A nanobody against an actinomycete winged helix protein

The nanobody covered a mixed surface on its target, a winged helix DNA-binding domain-containing protein from Actinomycetes. Helices supplied a largely nonpolar patch, an adjoining loop carried a tryptophan between acidic residues, and nearby strands presented charged and polar side chains. All structures and binding outcomes described here were computed, and none was measured.

Target sequence: MYPGFDEVIHPQPRLSIMALLAAADWAEFGFIRDSVGLSDSALSKHLSTLEQAAYVTIRKTNTGRRRTTDLRLTRQGRAAFDAHVSALQALIAAARTPPEGEPPPGS

Starting nanobody: QLQLVESGGGLVQAGGSMRLSCAASGSLSGKIAGWHRQAPGKQRELVAAILGFATQYDDSVKGRFTISRDNTKNTVYLQMNSLKVEDTAVYYCARKSGRFRDDYDYWGQGTQVTVSS

Residues are numbered sequentially along each chain, without an antibody numbering scheme. In the starting model, the binder's CDR1 met the target loop at D25, CDR2 lay against target A19, L20, A24 and F31, and CDR3 reached toward the strands.

Design 1. The mutation R99->K replaced a CDR3 arginine that lay against target W26 and the like-charged R59, formed a salt bridge with D70 and made a backbone hydrogen bond to T68. With lysine, the binder was predicted to bind less tightly, so the starting design remained the running best. K99 made only a backbone hydrogen bond to target W26, and binder F100 traded target T63 for R59. Keeping the charge was apparently not enough once the salt bridge was gone.

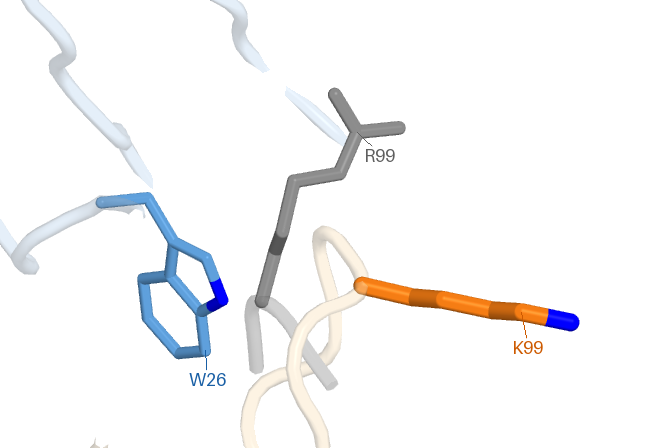
R99->K near target W26, with the old binder laid onto the new pose, the old side chain in gray, the new one in orange and the target in blue. Only one of the repeated predictions is pictured each time, with dashes for its possible hydrogen bonds; the text counts only contacts that most of the models share.

Design 2. L51->F changed a CDR2 leucine that touched target A24 and F31. The variant was predicted to bind far less strongly than the running best. It could not be placed reliably on the target, perhaps because the rigid ring needed more room than the site offered.

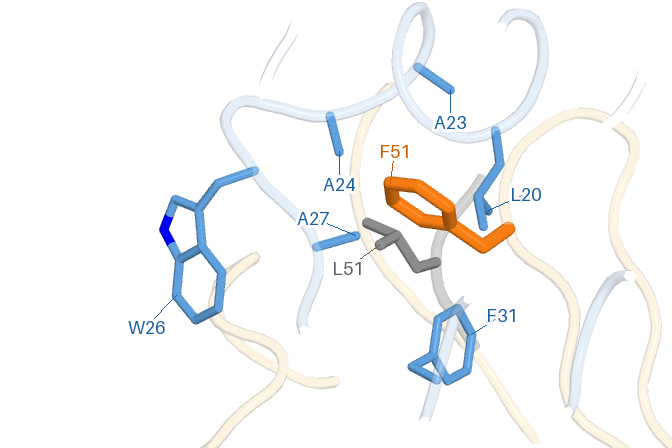
L51->F among target L20, A24 and F31.

Design 3. F100->P removed a CDR3 ring that rested on target T63, R66, R67 and T68. Predicted binding was higher, and this design became the running best, carrying P100 forward. The proline sat against a different patch, target W26, R59 and D70. Its compact ring and restricted backbone may have helped CDR3 settle there.

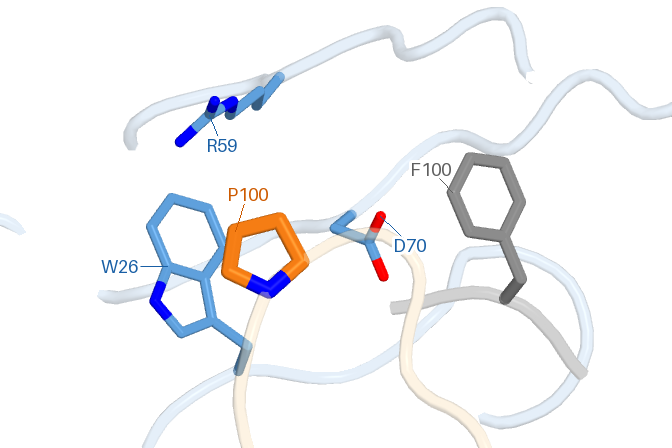
F100->P with target W26, R59 and D70, the old binder laid onto the new pose.

Design 4. Q56->Y replaced a CDR2 glutamine that leaned on target F31 and hydrogen-bonded to its backbone and to S35. The modelled complex was less stable, and the mutation was dropped. Tyrosine touched target F31 and D34 without those hydrogen bonds, while contact with target L20 passed from binder L51 to A54. The bulky ring probably fitted this part of the helix less comfortably.

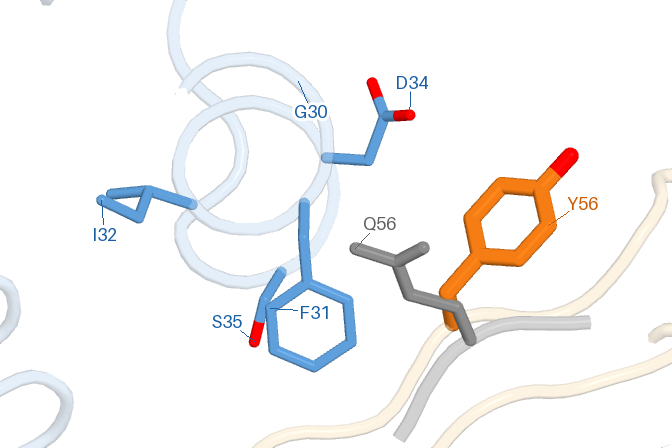
Q56->Y beside target F31, D34 and S35.

Design 5. L51->K put a lysine where leucine, in the running best, touched target L20, A24 and F31. The predicted interface was much worse, and leucine stayed. No dependable binding arrangement emerged, though burying a long, charged side chain on a nonpolar patch would plausibly be costly.

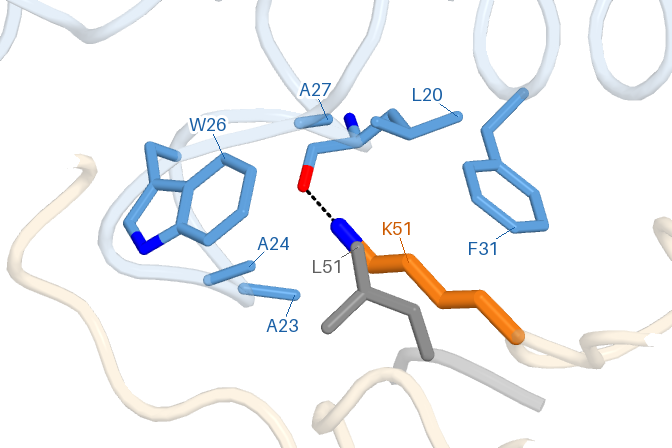
L51->K among target L20, A24 and F31.

Design 6. G30->W added an indole at a CDR1 glycine whose backbone hydrogen-bonded to that of target D25. Judged against the running best, it greatly diminished predicted binding. The model gave no trustworthy placement, possibly because so close a backbone approach left little space for tryptophan.

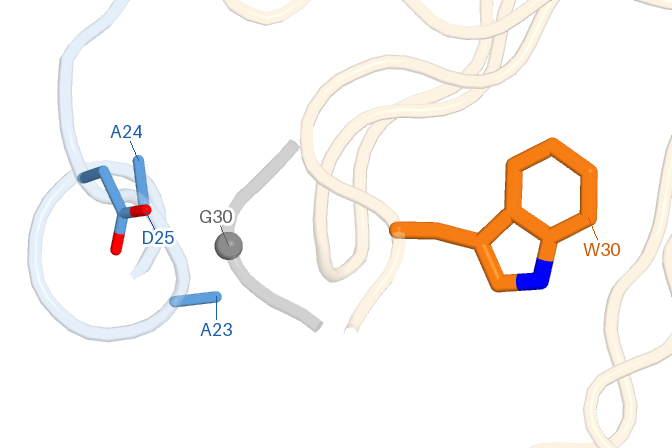
G30->W near target A23, A24 and D25, the variant laid onto the earlier design's pose.

Design 7. S29->E altered a CDR1 serine that only grazed target D25. With glutamate, the binder was predicted to hold about as tightly, and the running best kept its serine. E29 also just brushed D25, which suggested that this side chain lay too far out for its charge to matter much.

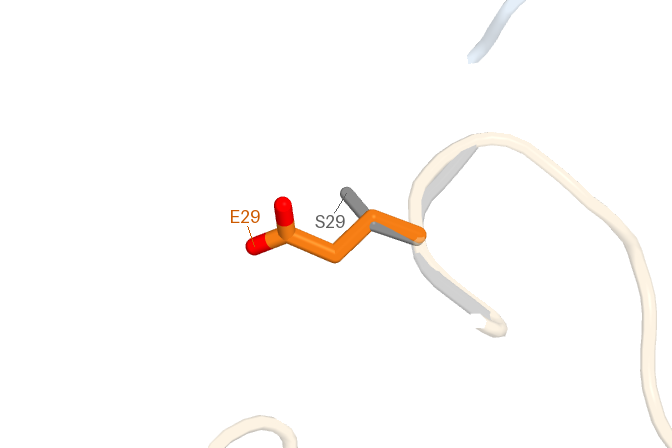
S29->E, with no target residue close enough to be drawn.

Design 8. P100->Y exchanged the proline lying against target W26, R59 and D70 for an aromatic residue. This variant was expected to bind far more weakly than the running best. Tyrosine kept only the R59 contact, and binder L51 lost target L20, although binder G98 gained a backbone hydrogen bond to target W26. Together with the original phenylalanine, this suggested that the loop was better served by proline's shape than by a large ring.

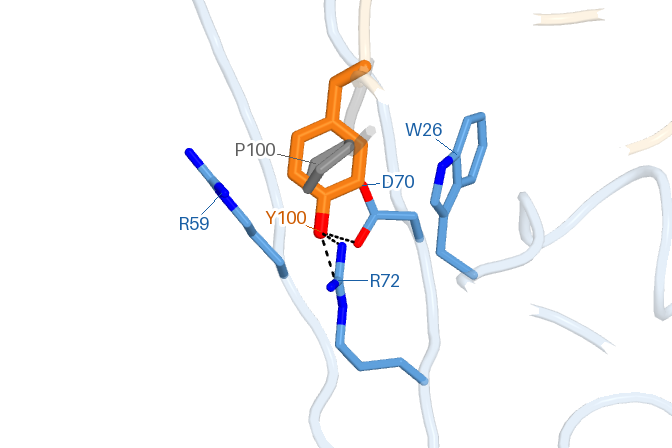
P100->Y with target W26, R59, D70 and R72.

Design 9. L51->Y replaced the leucine contacting target L20, A24 and F31 with tyrosine. Computed binding was much lower, and the mutation was set aside. As with phenylalanine, no convincing pose was found, again hinting at too little room for an aromatic ring.

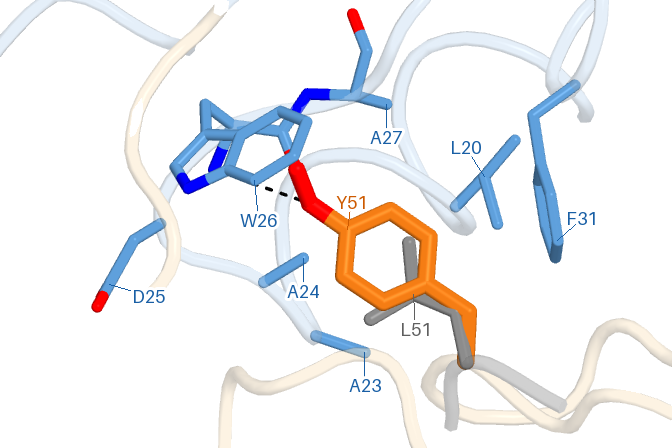
L51->Y among target L20, A24, D25 and F31.

Design 10. G30->K placed a lysine at the binder glycine paired with the backbone of target D25. The complex was predicted to be less stable than that of the running best. The hydrogen bond survived and K30 touched target A23 and A24, but it came near target R78, and binder P100 lost target R59. Charge repulsion may have added to the cost of fitting a side chain here.

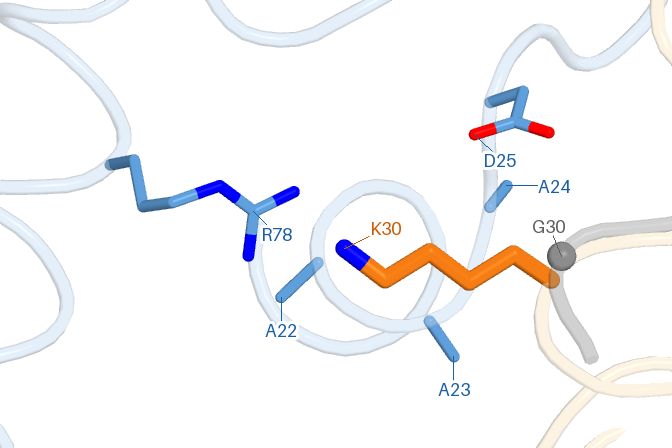
G30->K near target A23, A24, D25 and R78.

Design 11. Q56->N shortened the binder amide that engaged target F31 and S35. The predicted interface was about equal to that of the running best, which stayed unchanged. Asparagine lay against target F31 and D34 and hydrogen-bonded to S35, including its backbone, perhaps making up for the lost bond to F31. Binder A54 again took over target L20 from L51.

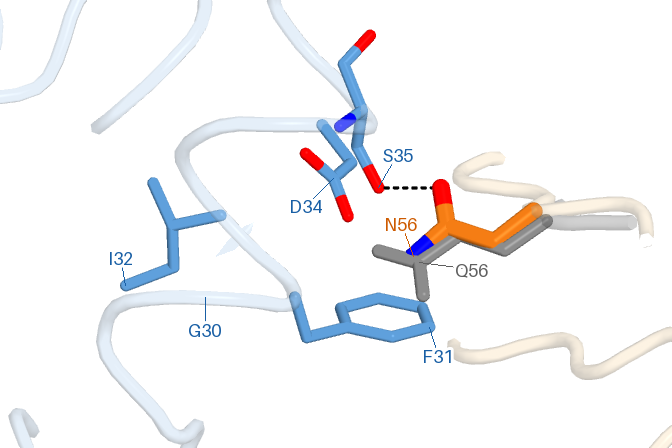
Q56->N beside target F31, D34 and S35.

Design 12. G30->N introduced a small neutral amide where the binder's backbone met target D25. Relative to the running best, it reduced predicted binding. N30 kept the backbone hydrogen bond and touched target A24, while binder L51 lost target L20. Charge alone therefore seemed unlikely to explain the preference for glycine, whose size or backbone freedom probably mattered.

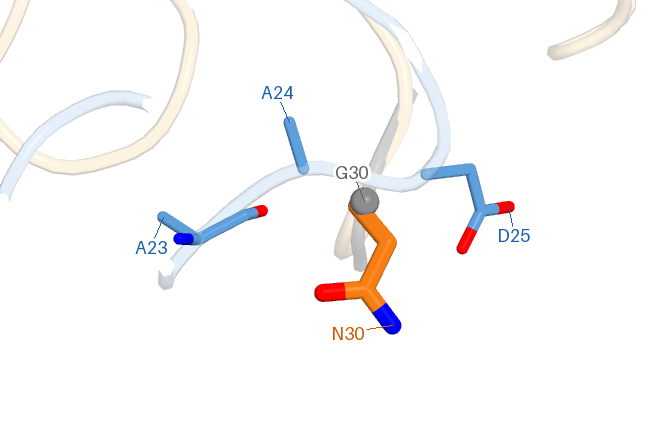
G30->N near target A23, A24 and D25.

Design 13. G30->Q put a longer amide at the same backbone contact with target D25. With glutamine, the binder was predicted to bind far less tightly, and glycine stayed. Q30 retained the hydrogen bond and reached target A23 and A24; binder A54 gained target L20, but P100 lost target D70. Crowding was again plausible, though the contacts did not explain why glutamine fared worse than lysine.

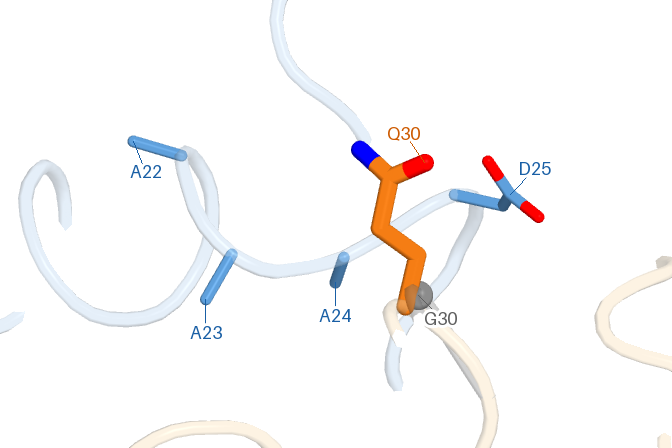
G30->Q near target A22, A23, A24 and D25.

Design 14. L51->F was tried again, now alongside P100, with the leucine touching target L20, A24 and F31. The variant was computed to bind much less strongly than the running best. Its placement was once more uncertain, so the altered CDR3 had apparently done nothing to accommodate the ring.

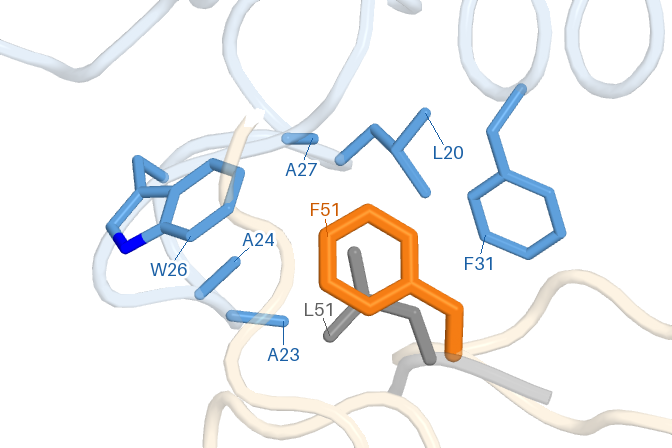
L51->F with target L20, A24, A27 and F31.

Design 15. G98->L added bulk at a CDR3 glycine that scarcely reached target D25 and W26. Predicted binding fell sharply, and the running best stood. Leucine touched target D25 and made a backbone hydrogen bond to R59, but binder P100 lost target W26 and D70, and binder L51 lost target L20. The new side chain seemed to have pushed CDR3 out of position.

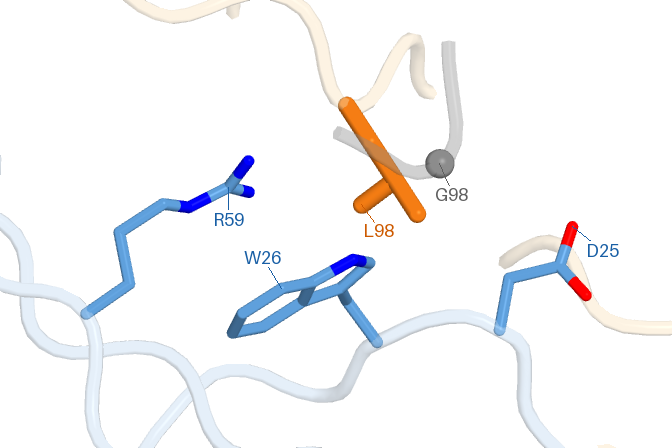
G98->L with target D25, W26 and R59, the old binder laid onto the new pose.

Design 16. Q56->L swapped the glutamine hydrogen-bonded to target F31 and S35 for a nonpolar residue of similar size. The modelled complex was about as stable as before, and glutamine was retained. Leucine touched target F31 and D34, and target L20 again passed from binder L51 to A54. The hydrogen bonds thus looked dispensable. Tyrosine had made the same contacts, so its poorer showing may have reflected size or shape.

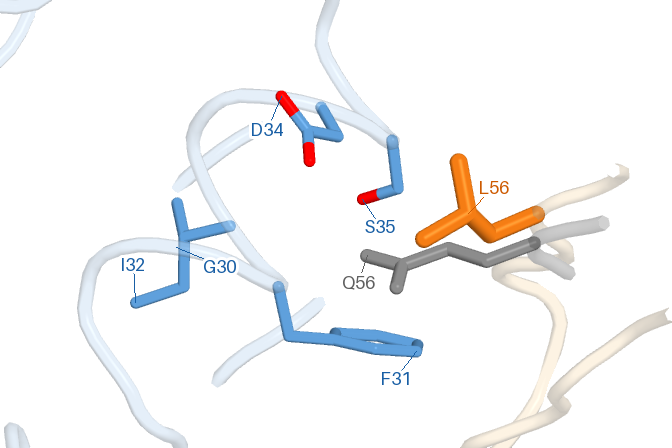
Q56->L beside target F31, D34 and S35.

Design 17. L51->V shortened the binder side chain lying against target L20, A24 and F31. The predicted interface was better, and this design became the running best. Valine kept A24 and F31, while binder I32 gained target A27, binder A49 gained target F31 and binder A54 took up target L20. Binder Q56 lost its hydrogen bond to the F31 backbone. The smaller residue probably let its neighbours close in on the nonpolar patch.

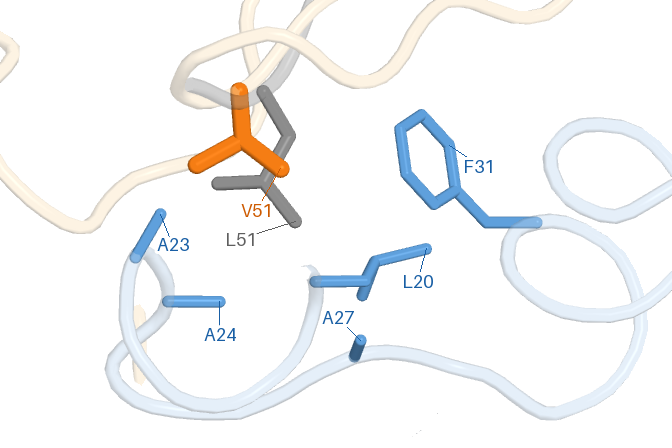
L51->V among target L20, A24, A27 and F31.

The best design overall combined F100->P and L51->V. It was predicted to bind far better than the starting nanobody, and its interface was modelled with confidence.

Final nanobody: QLQLVESGGGLVQAGGSMRLSCAASGSLSGKIAGWHRQAPGKQRELVAAIVGFATQYDDSVKGRFTISRDNTKNTVYLQMNSLKVEDTAVYYCARKSGRPRDDYDYWGQGTQVTVSS

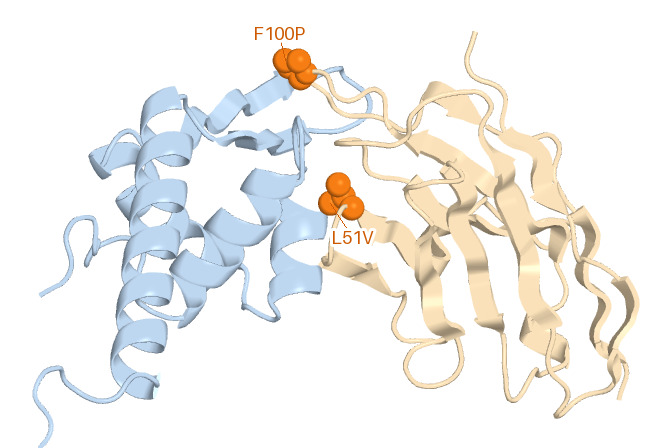
The whole final complex, with the target in pale blue, the binder in pale orange and the mutated side chains V51 and P100 as orange spheres.

The predictions favored a close fit made with compact side chains. Target F31 was the centre of the nonpolar contact, surrounded by binder I32, A49, V51, A54 and Q56, with binder F53 nearby on target A19. Binder position 51 did best with a small aliphatic residue and very poorly with aromatics or lysine. Position 56 accepted glutamine, asparagine or leucine more readily than tyrosine. In CDR1, glycine was preferred at position 30, pairing with the backbone of target D25 while binder K31 supplied a salt bridge to the same residue; position 29 tolerated glutamate.

In CDR3, the predictions favored glycine at 98 and proline at 100, against target W26, with binder R101 meeting target T61 and D70 and binder D103 pairing with target R66. Arginine outdid lysine at 99 in the starting design, although it was not among the final contacts. The main thing to avoid was added bulk at binder positions 30, 51, 98 and 100, which lowered predicted binding even where the new side chain made contacts of its own.